The starting design was an 82-residue helical minibinder, modelled against a DUF2442 domain-containing protein from Bacillota.

Target: MEGRPITKVEPMENGMLQVTFDTGNFVTVDMKPRFTGFRFGALQHSDIWNSADTDGSFVHWYKSGCPAPVAELAYDEIMKMTLGKSY

Starting binder: SKPELRARAEAIKQKALELRNSKNPLEAMVAEQMVGIYERYIASLPNVEKIIELFEELDKNRGDRYKYNAILDKIDEALAAN

Predicted starting complex, target first:
Amino acid sequence: MEGRPITKVEPMENGMLQVTFDTGNFVTVDMKPRFTGFRFGALQHSDIWNSADTDGSFVHWYKSGCPAPVAELAYDEIMKMTLGKSY
Amino acid sequence: SKPELRARAEAIKQKALELRNSKNPLEAMVAEQMVGIYERYIASLPNVEKIIELFEELDKNRGDRYKYNAILDKIDEALAAN
């Protein structure tokens, strides 16, 4: 990724993730259905969920005391989730 | 074969026990979940061979975060099918 399309990320109380882009537009992704799975299960813990940050291309979540992320979500994946790319 | 499948499942269990102490927090969390599945119901899953194959593929791809995450999605899909 040549740019940094993600400028802000905001984890919300209901498992909704608001992701703001470099255009000023934003999307909201419902992450709650993924909290029971292997990939995103750590996010059911509020301290991890609320740790969300971004490097411009990914959203990362962290376990306290660990510099490596426990979960990550790429910009391309966010776009697929919000645009209903299953079609 | 059934004896071969049991050997593969045991190898996965032993790998998971090692990885519970990984410095990579995603690997450690995945390992804890793998141990939980093994202790509770791995032998009773109708698609157990597919699950074992996915865990083996996951281990082979620990150095590739895109592939690792994609395999985790496949594991989640396979478990949801039960």

The binder sat mainly on helices 2 and 4. V30, Q33, I37, F55, I75 and L79 surrounded the target's loop residue F38, while D76 hydrogen-bonded to that loop's backbone. P25, L26 and M29 covered target V70. D73 formed a salt bridge with target R39, and R65 with target E72. All structures and binding outcomes here were computed predictions, not measurements.

## Round 1: L26, Q33, I37

L26->R, Q33->K and I37->L, all in helix 2, were together predicted to boost binding. R26 kept the leucine's contact with target V70 and added a salt bridge to target E72. K33 still lay against target F38 but lost the glutamine's backbone hydrogen bond, and L37 and V30 only grazed that ring. The new charge pair plausibly outweighed these losses, though it was not tested alone. This variant became the parent sequence.

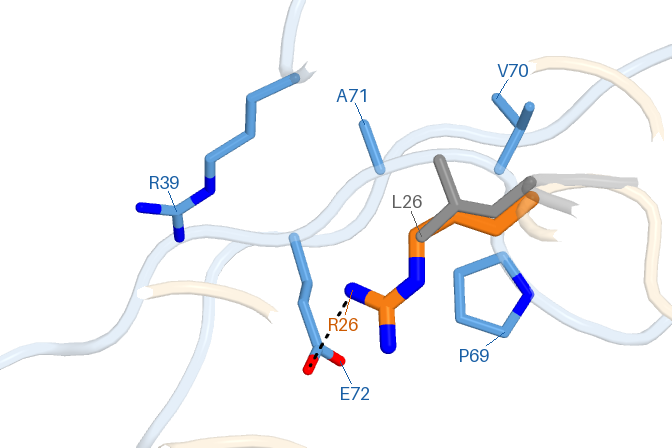
L26->R near target V70 and E72, with the old side chain gray, the new one orange and target residues blue. Dashes in these pictures mark polar contacts in a single prediction; the discussion ignores those that don't recur across predictions.

## Round 2: F55, R65, D73

The calculation strongly disfavored F55->Q, R65->I and D73->Q. No reliable pose emerged, so explanations rest on the parent's contacts. The mutations removed helix 3's aromatic contact with target F38 and the charges behind helix 4's salt bridges.

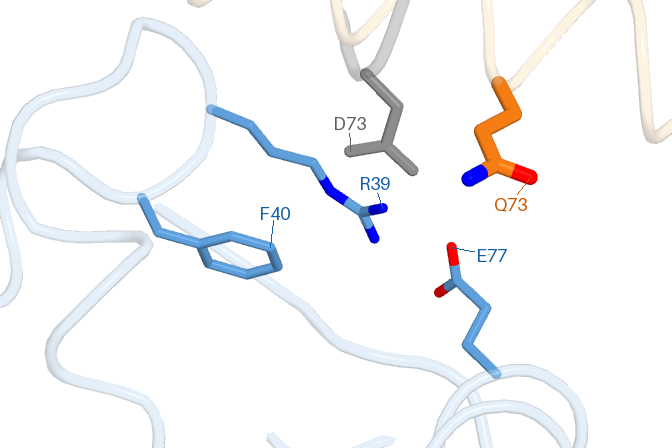
D73->Q near target R39 and E77, overlaid on the parent's pose.

## Round 3: Y66, L79

Y66->F with L79->Y was predicted to bind more weakly. In helix 4, F66 met target F58 as the tyrosine had, but Y79 lost the leucine's hold on target F38. The bulkier ring may have fitted poorly there.

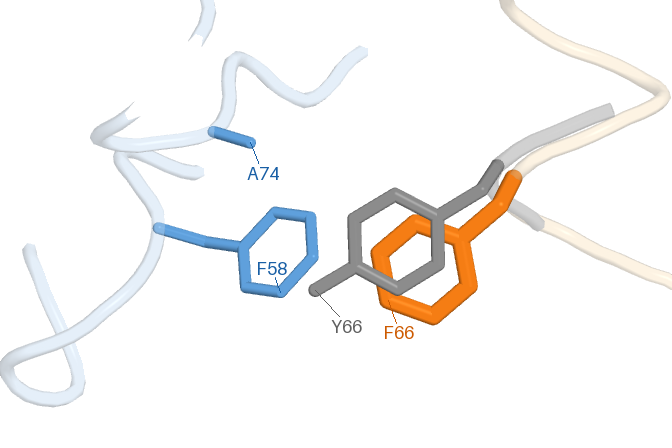
Y66->F beside target F58 and A74.

## Round 4: R26, Y66, D76

With R26->L, Y66->K and D76->V, the design was far less likely to bind, by the model. Its placement was uncertain. Leucine could not form the salt bridge to target E72, lysine removed the ring against target F58, and valine's side chain could not accept hydrogen bonds from the backbone of target F38 and R39.

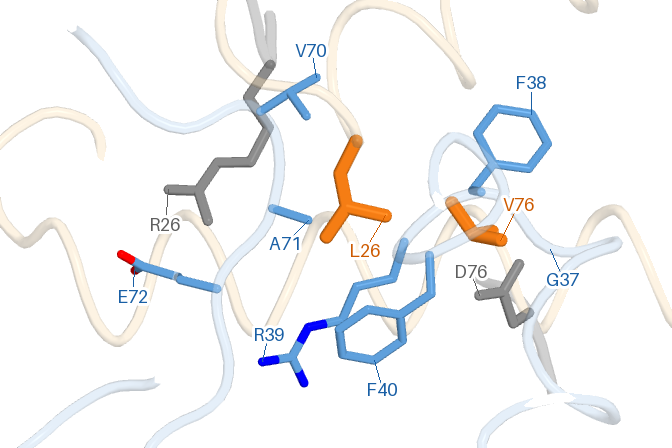
R26->L and D76->V near target F38, R39 and E72, superposed on the parent's pose.

## Round 5: L72, I75

L72->R and I75->N were predicted to diminish binding sharply, and the model could not settle on a pose. L72 had rested against target R39, where another arginine would risk repulsion. Asparagine put a polar amide where I75 had covered target F38.

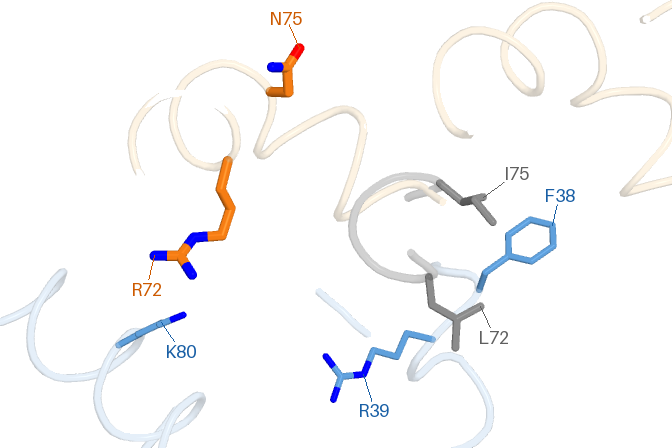
L72->R and I75->N near target F38 and R39, overlaid on the parent's pose.

## Round 6: P25, V30, L72

P25->L, V30->T and L72->R were heavily disfavored by the calculation. No dependable complex resulted. Besides again placing a positive charge by target R39, the set replaced the compact proline that had nestled against target C66, A68 and V70. T30 added polarity near target F38.

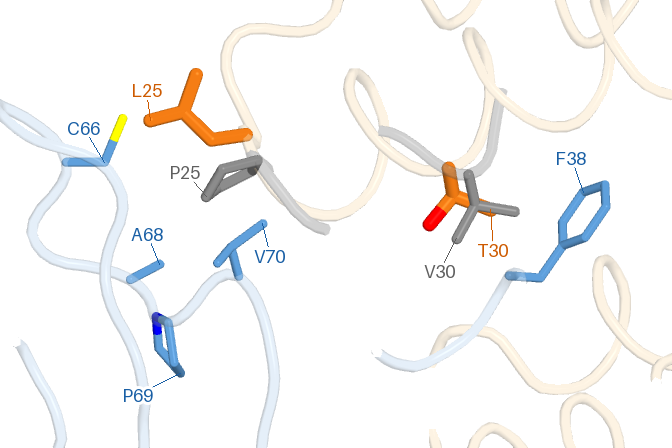
P25->L and V30->T near target F38, A68 and V70, placed on the parent's pose.

## Round 7: P25, L72, D76

A variant carrying P25->L, L72->V and D76->G was predicted to bind far more weakly. It had no clear docking position. Valine shortened the side chain against target R39, while glycine removed D76's hydrogen-bonding carboxylate and may have loosened helix 4. The proline's share of the loss could not be separated.

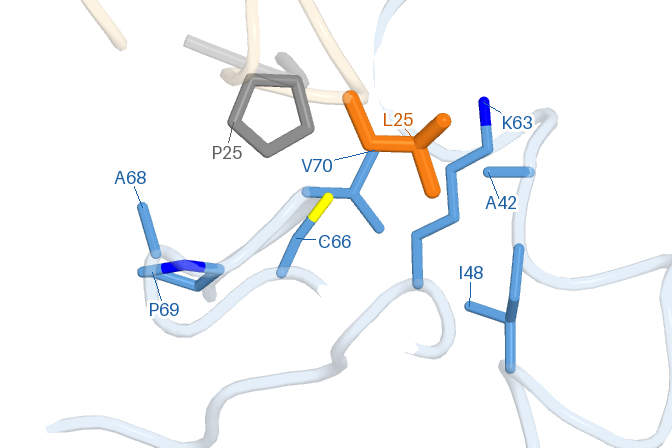
P25->L near target C66, A68 and V70, overlaid on the parent's pose.

## Round 8: K33, L79

K33->P with L79->I made binding much less likely, by the model. Both new residues still touched target F38, so the contacts did not explain the drop. Proline lacks the backbone NH that a helix needs and may have strained helix 2.

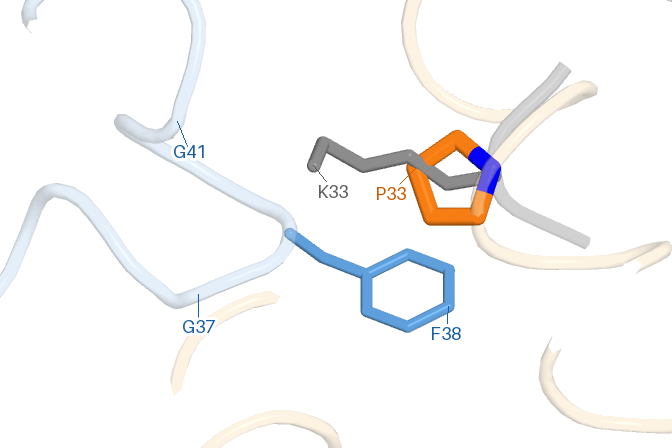
K33->P beside target G37, F38 and G41.

## Round 9: P25, R26

The calculation strongly disfavored P25->E with R26->Y. E25 touched target P67 and A68, giving up target C66 and V70. Y26 lay along target V70, A71 and E72 without a salt bridge, and M29 left target A42. V30, K33 and L72 gained contacts with target F38, which apparently did not compensate.

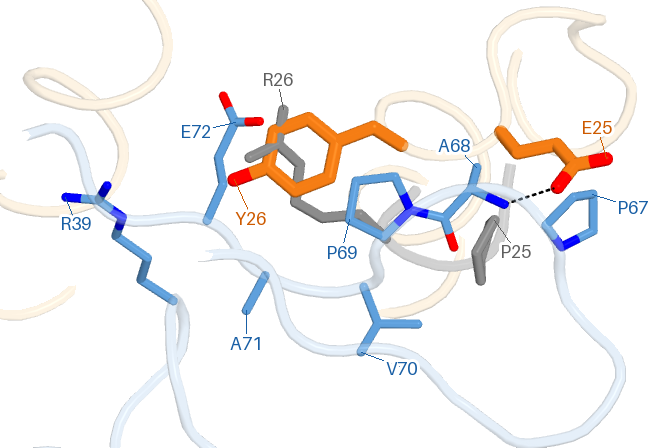
P25->E and R26->Y along target P67 to E72.

## Round 10: V30, D73

V30->W and D73->Y were predicted to diminish binding greatly. The pose was unreliable. Tryptophan may have crowded the space beside target F38, which valine had only brushed. Tyrosine removed a negative charge near the target's acidic E77, but also the salt bridge to target R39.

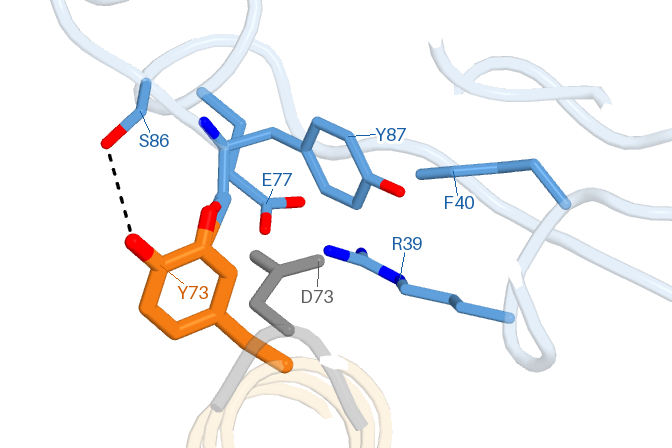
D73->Y near target R39, F40 and E77.

## Round 11: F55, D76

By the model, F55->I with D76->Y was far less likely to bind. No convincing placement was found. Isoleucine removed an aromatic partner of target F38, and tyrosine put a large ring where a small carboxylate had met the target's loop backbone.

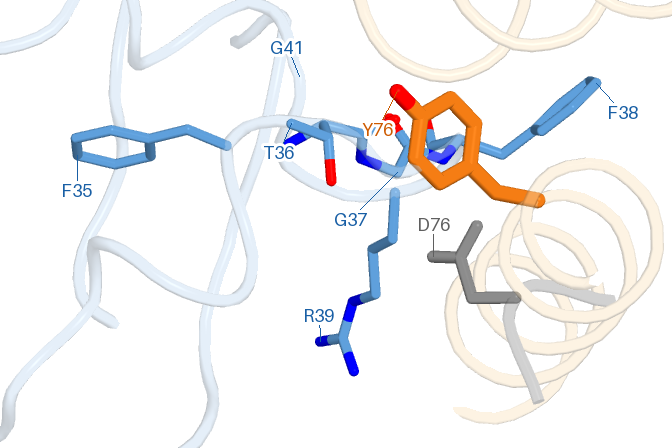
D76->Y near target G37, F38 and R39, superposed on the parent's pose.

## Round 12: V30, R65, L72

V30->A, R65->E and L72->I were predicted to weaken binding severely, leaving no trustworthy pose. The likeliest cause was E65, which turned an attraction to target E72 into potential repulsion. The milder swaps beside target F38 and R39 may also have contributed.

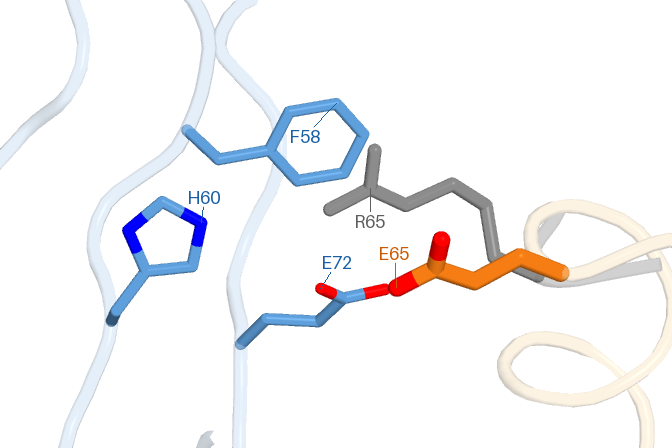
R65->E near target F58, H60 and E72, overlaid on the parent's pose.

## Round 13: R26, K33

R26->E with K33->Q was disfavored by the calculation. Q33 restored the original hydrogen bond to the backbone of target F38, and R65 pressed against target E72. E26 still touched target V70 but lost the salt bridge, suggesting that the positive charge at 26 mattered more than these gains.

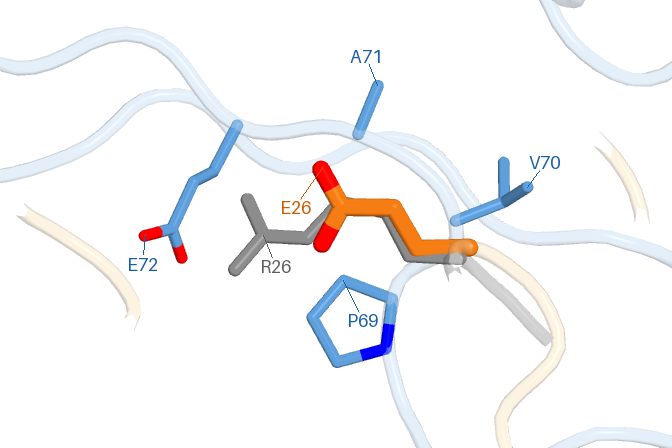
R26->E near target V70 and E72.

## Round 14: M29, E32

M29->H and E32->K, in helix 2, were predicted to make the design bind more tightly. Methionine had lain against target A42 and V70. Histidine instead sat against target G41 and A42 and hydrogen-bonded to the backbone of target F38 and A42. K33 gained contact with target G37 and a hydrogen bond to the backbone of target T36, while V30 returned to target F38.

E32 had made no lasting contact, and K32 merely brought a like charge near target K63. Histidine's ring, able both to donate and to accept hydrogen bonds, was therefore the more plausible source of the gain. Both mutations entered the parent sequence.

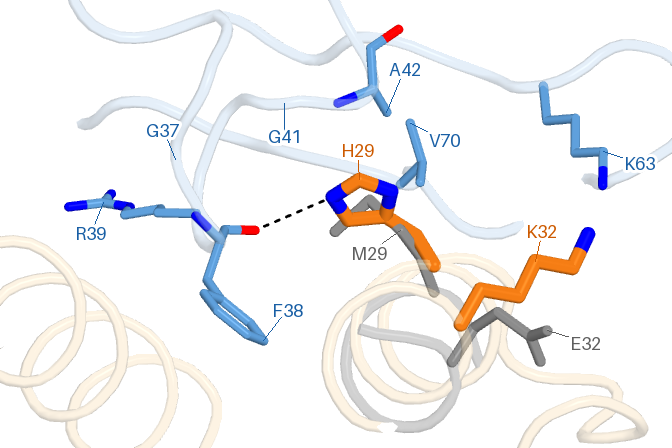
M29->H and E32->K near target F38, G41, A42 and K63.

## Round 15: L5, V30, K50

The calculation heavily disfavored L5->Y, V30->S and K50->R. Positions 5 and 50, in helices 1 and 3, made no stable target contact before or after. S30 still touched target F38, but H29 and K33 lost their hydrogen bonds to the backbone of target F38 and T36, respectively, despite added packing by R26, H29 and L72. The smaller, polar serine may have unsettled this region, although the distant mutations could have altered the fold.

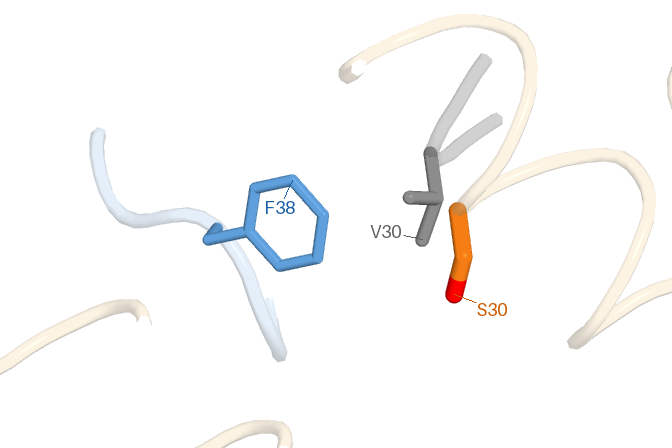
V30->S beside target F38.

## Round 16: K13, R26, N82

K13->Y, R26->Q and N82->Q were predicted to diminish binding. Positions 13 and 82 stayed off the interface, while Q26 lost the arginine's contacts with target V70 and E72. The binder shifted, with P25 leaving its patch and H29 reaching target P69 and V70. This suggested that R26 had helped anchor that end of helix 2.

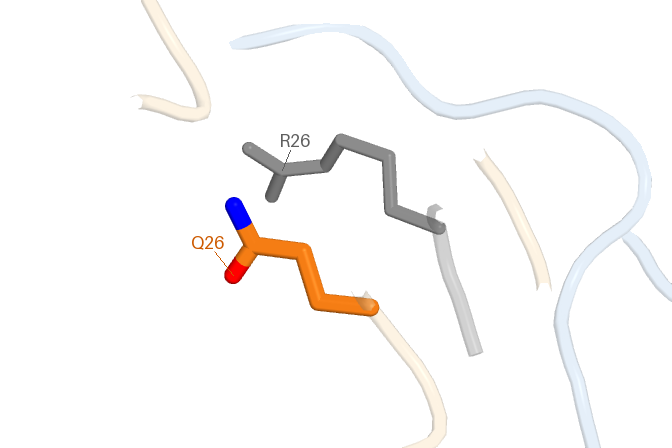
R26->Q, with the parent laid onto the new pose and no target residue close enough to draw.

## Round 17: L37, F55, R65

With L37->E, F55->K and R65->F, the design was predicted to bind much more weakly. The model offered no credible pose. Charges replaced hydrophobic side chains near target F38, and phenylalanine could not keep R65's salt bridge with target E72.

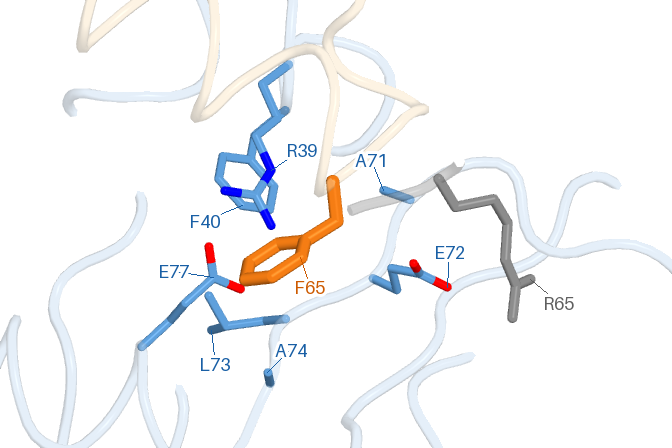
R65->F near target R39 and E72, overlaid on the parent's pose.

## What the target wants

The best design came from round 14 and carried L26->R, M29->H, E32->K, Q33->K and I37->L. It was predicted to bind far more tightly than the start, with a confidently modelled interface.

Final binder: SKPELRARAEAIKQKALELRNSKNPREAHVAKKMVGLYERYIASLPNVEKIIELFEELDKNRGDRYKYNAILDKIDEALAAN

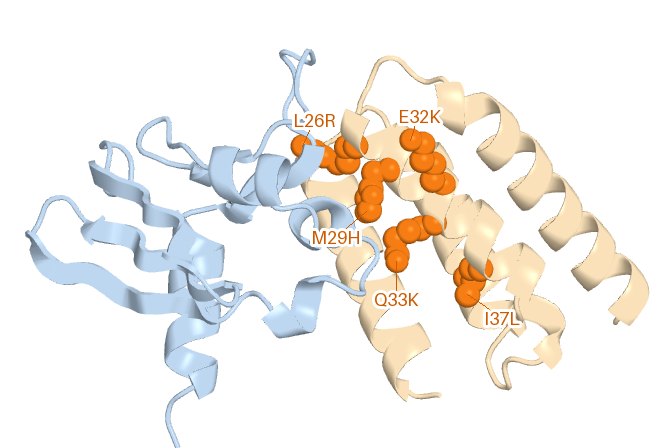
The final complex, with the target pale blue, the binder pale orange and side chains that differ from the start as orange spheres.

The predictions favored a hydrophobic collar around target F38, supplied by V30, M34, F55, I75 and L79, with hydrogen bonds from H29, K33 and D76 to the neighboring target backbone. Target E72 suited positive partners, R26 and R65, alongside a hydrogen bond from N69. Target R39 suited an acidic D73 and a nonpolar L72, and compact P25 fitted the patch around target V70.

Mutations always came in groups, so individual roles remain inferences. Still, the predictions argued against removing or reversing the salt-bridge charges, replacing D76, putting polar or oversized side chains in the collar, or placing proline in the middle of helix 2.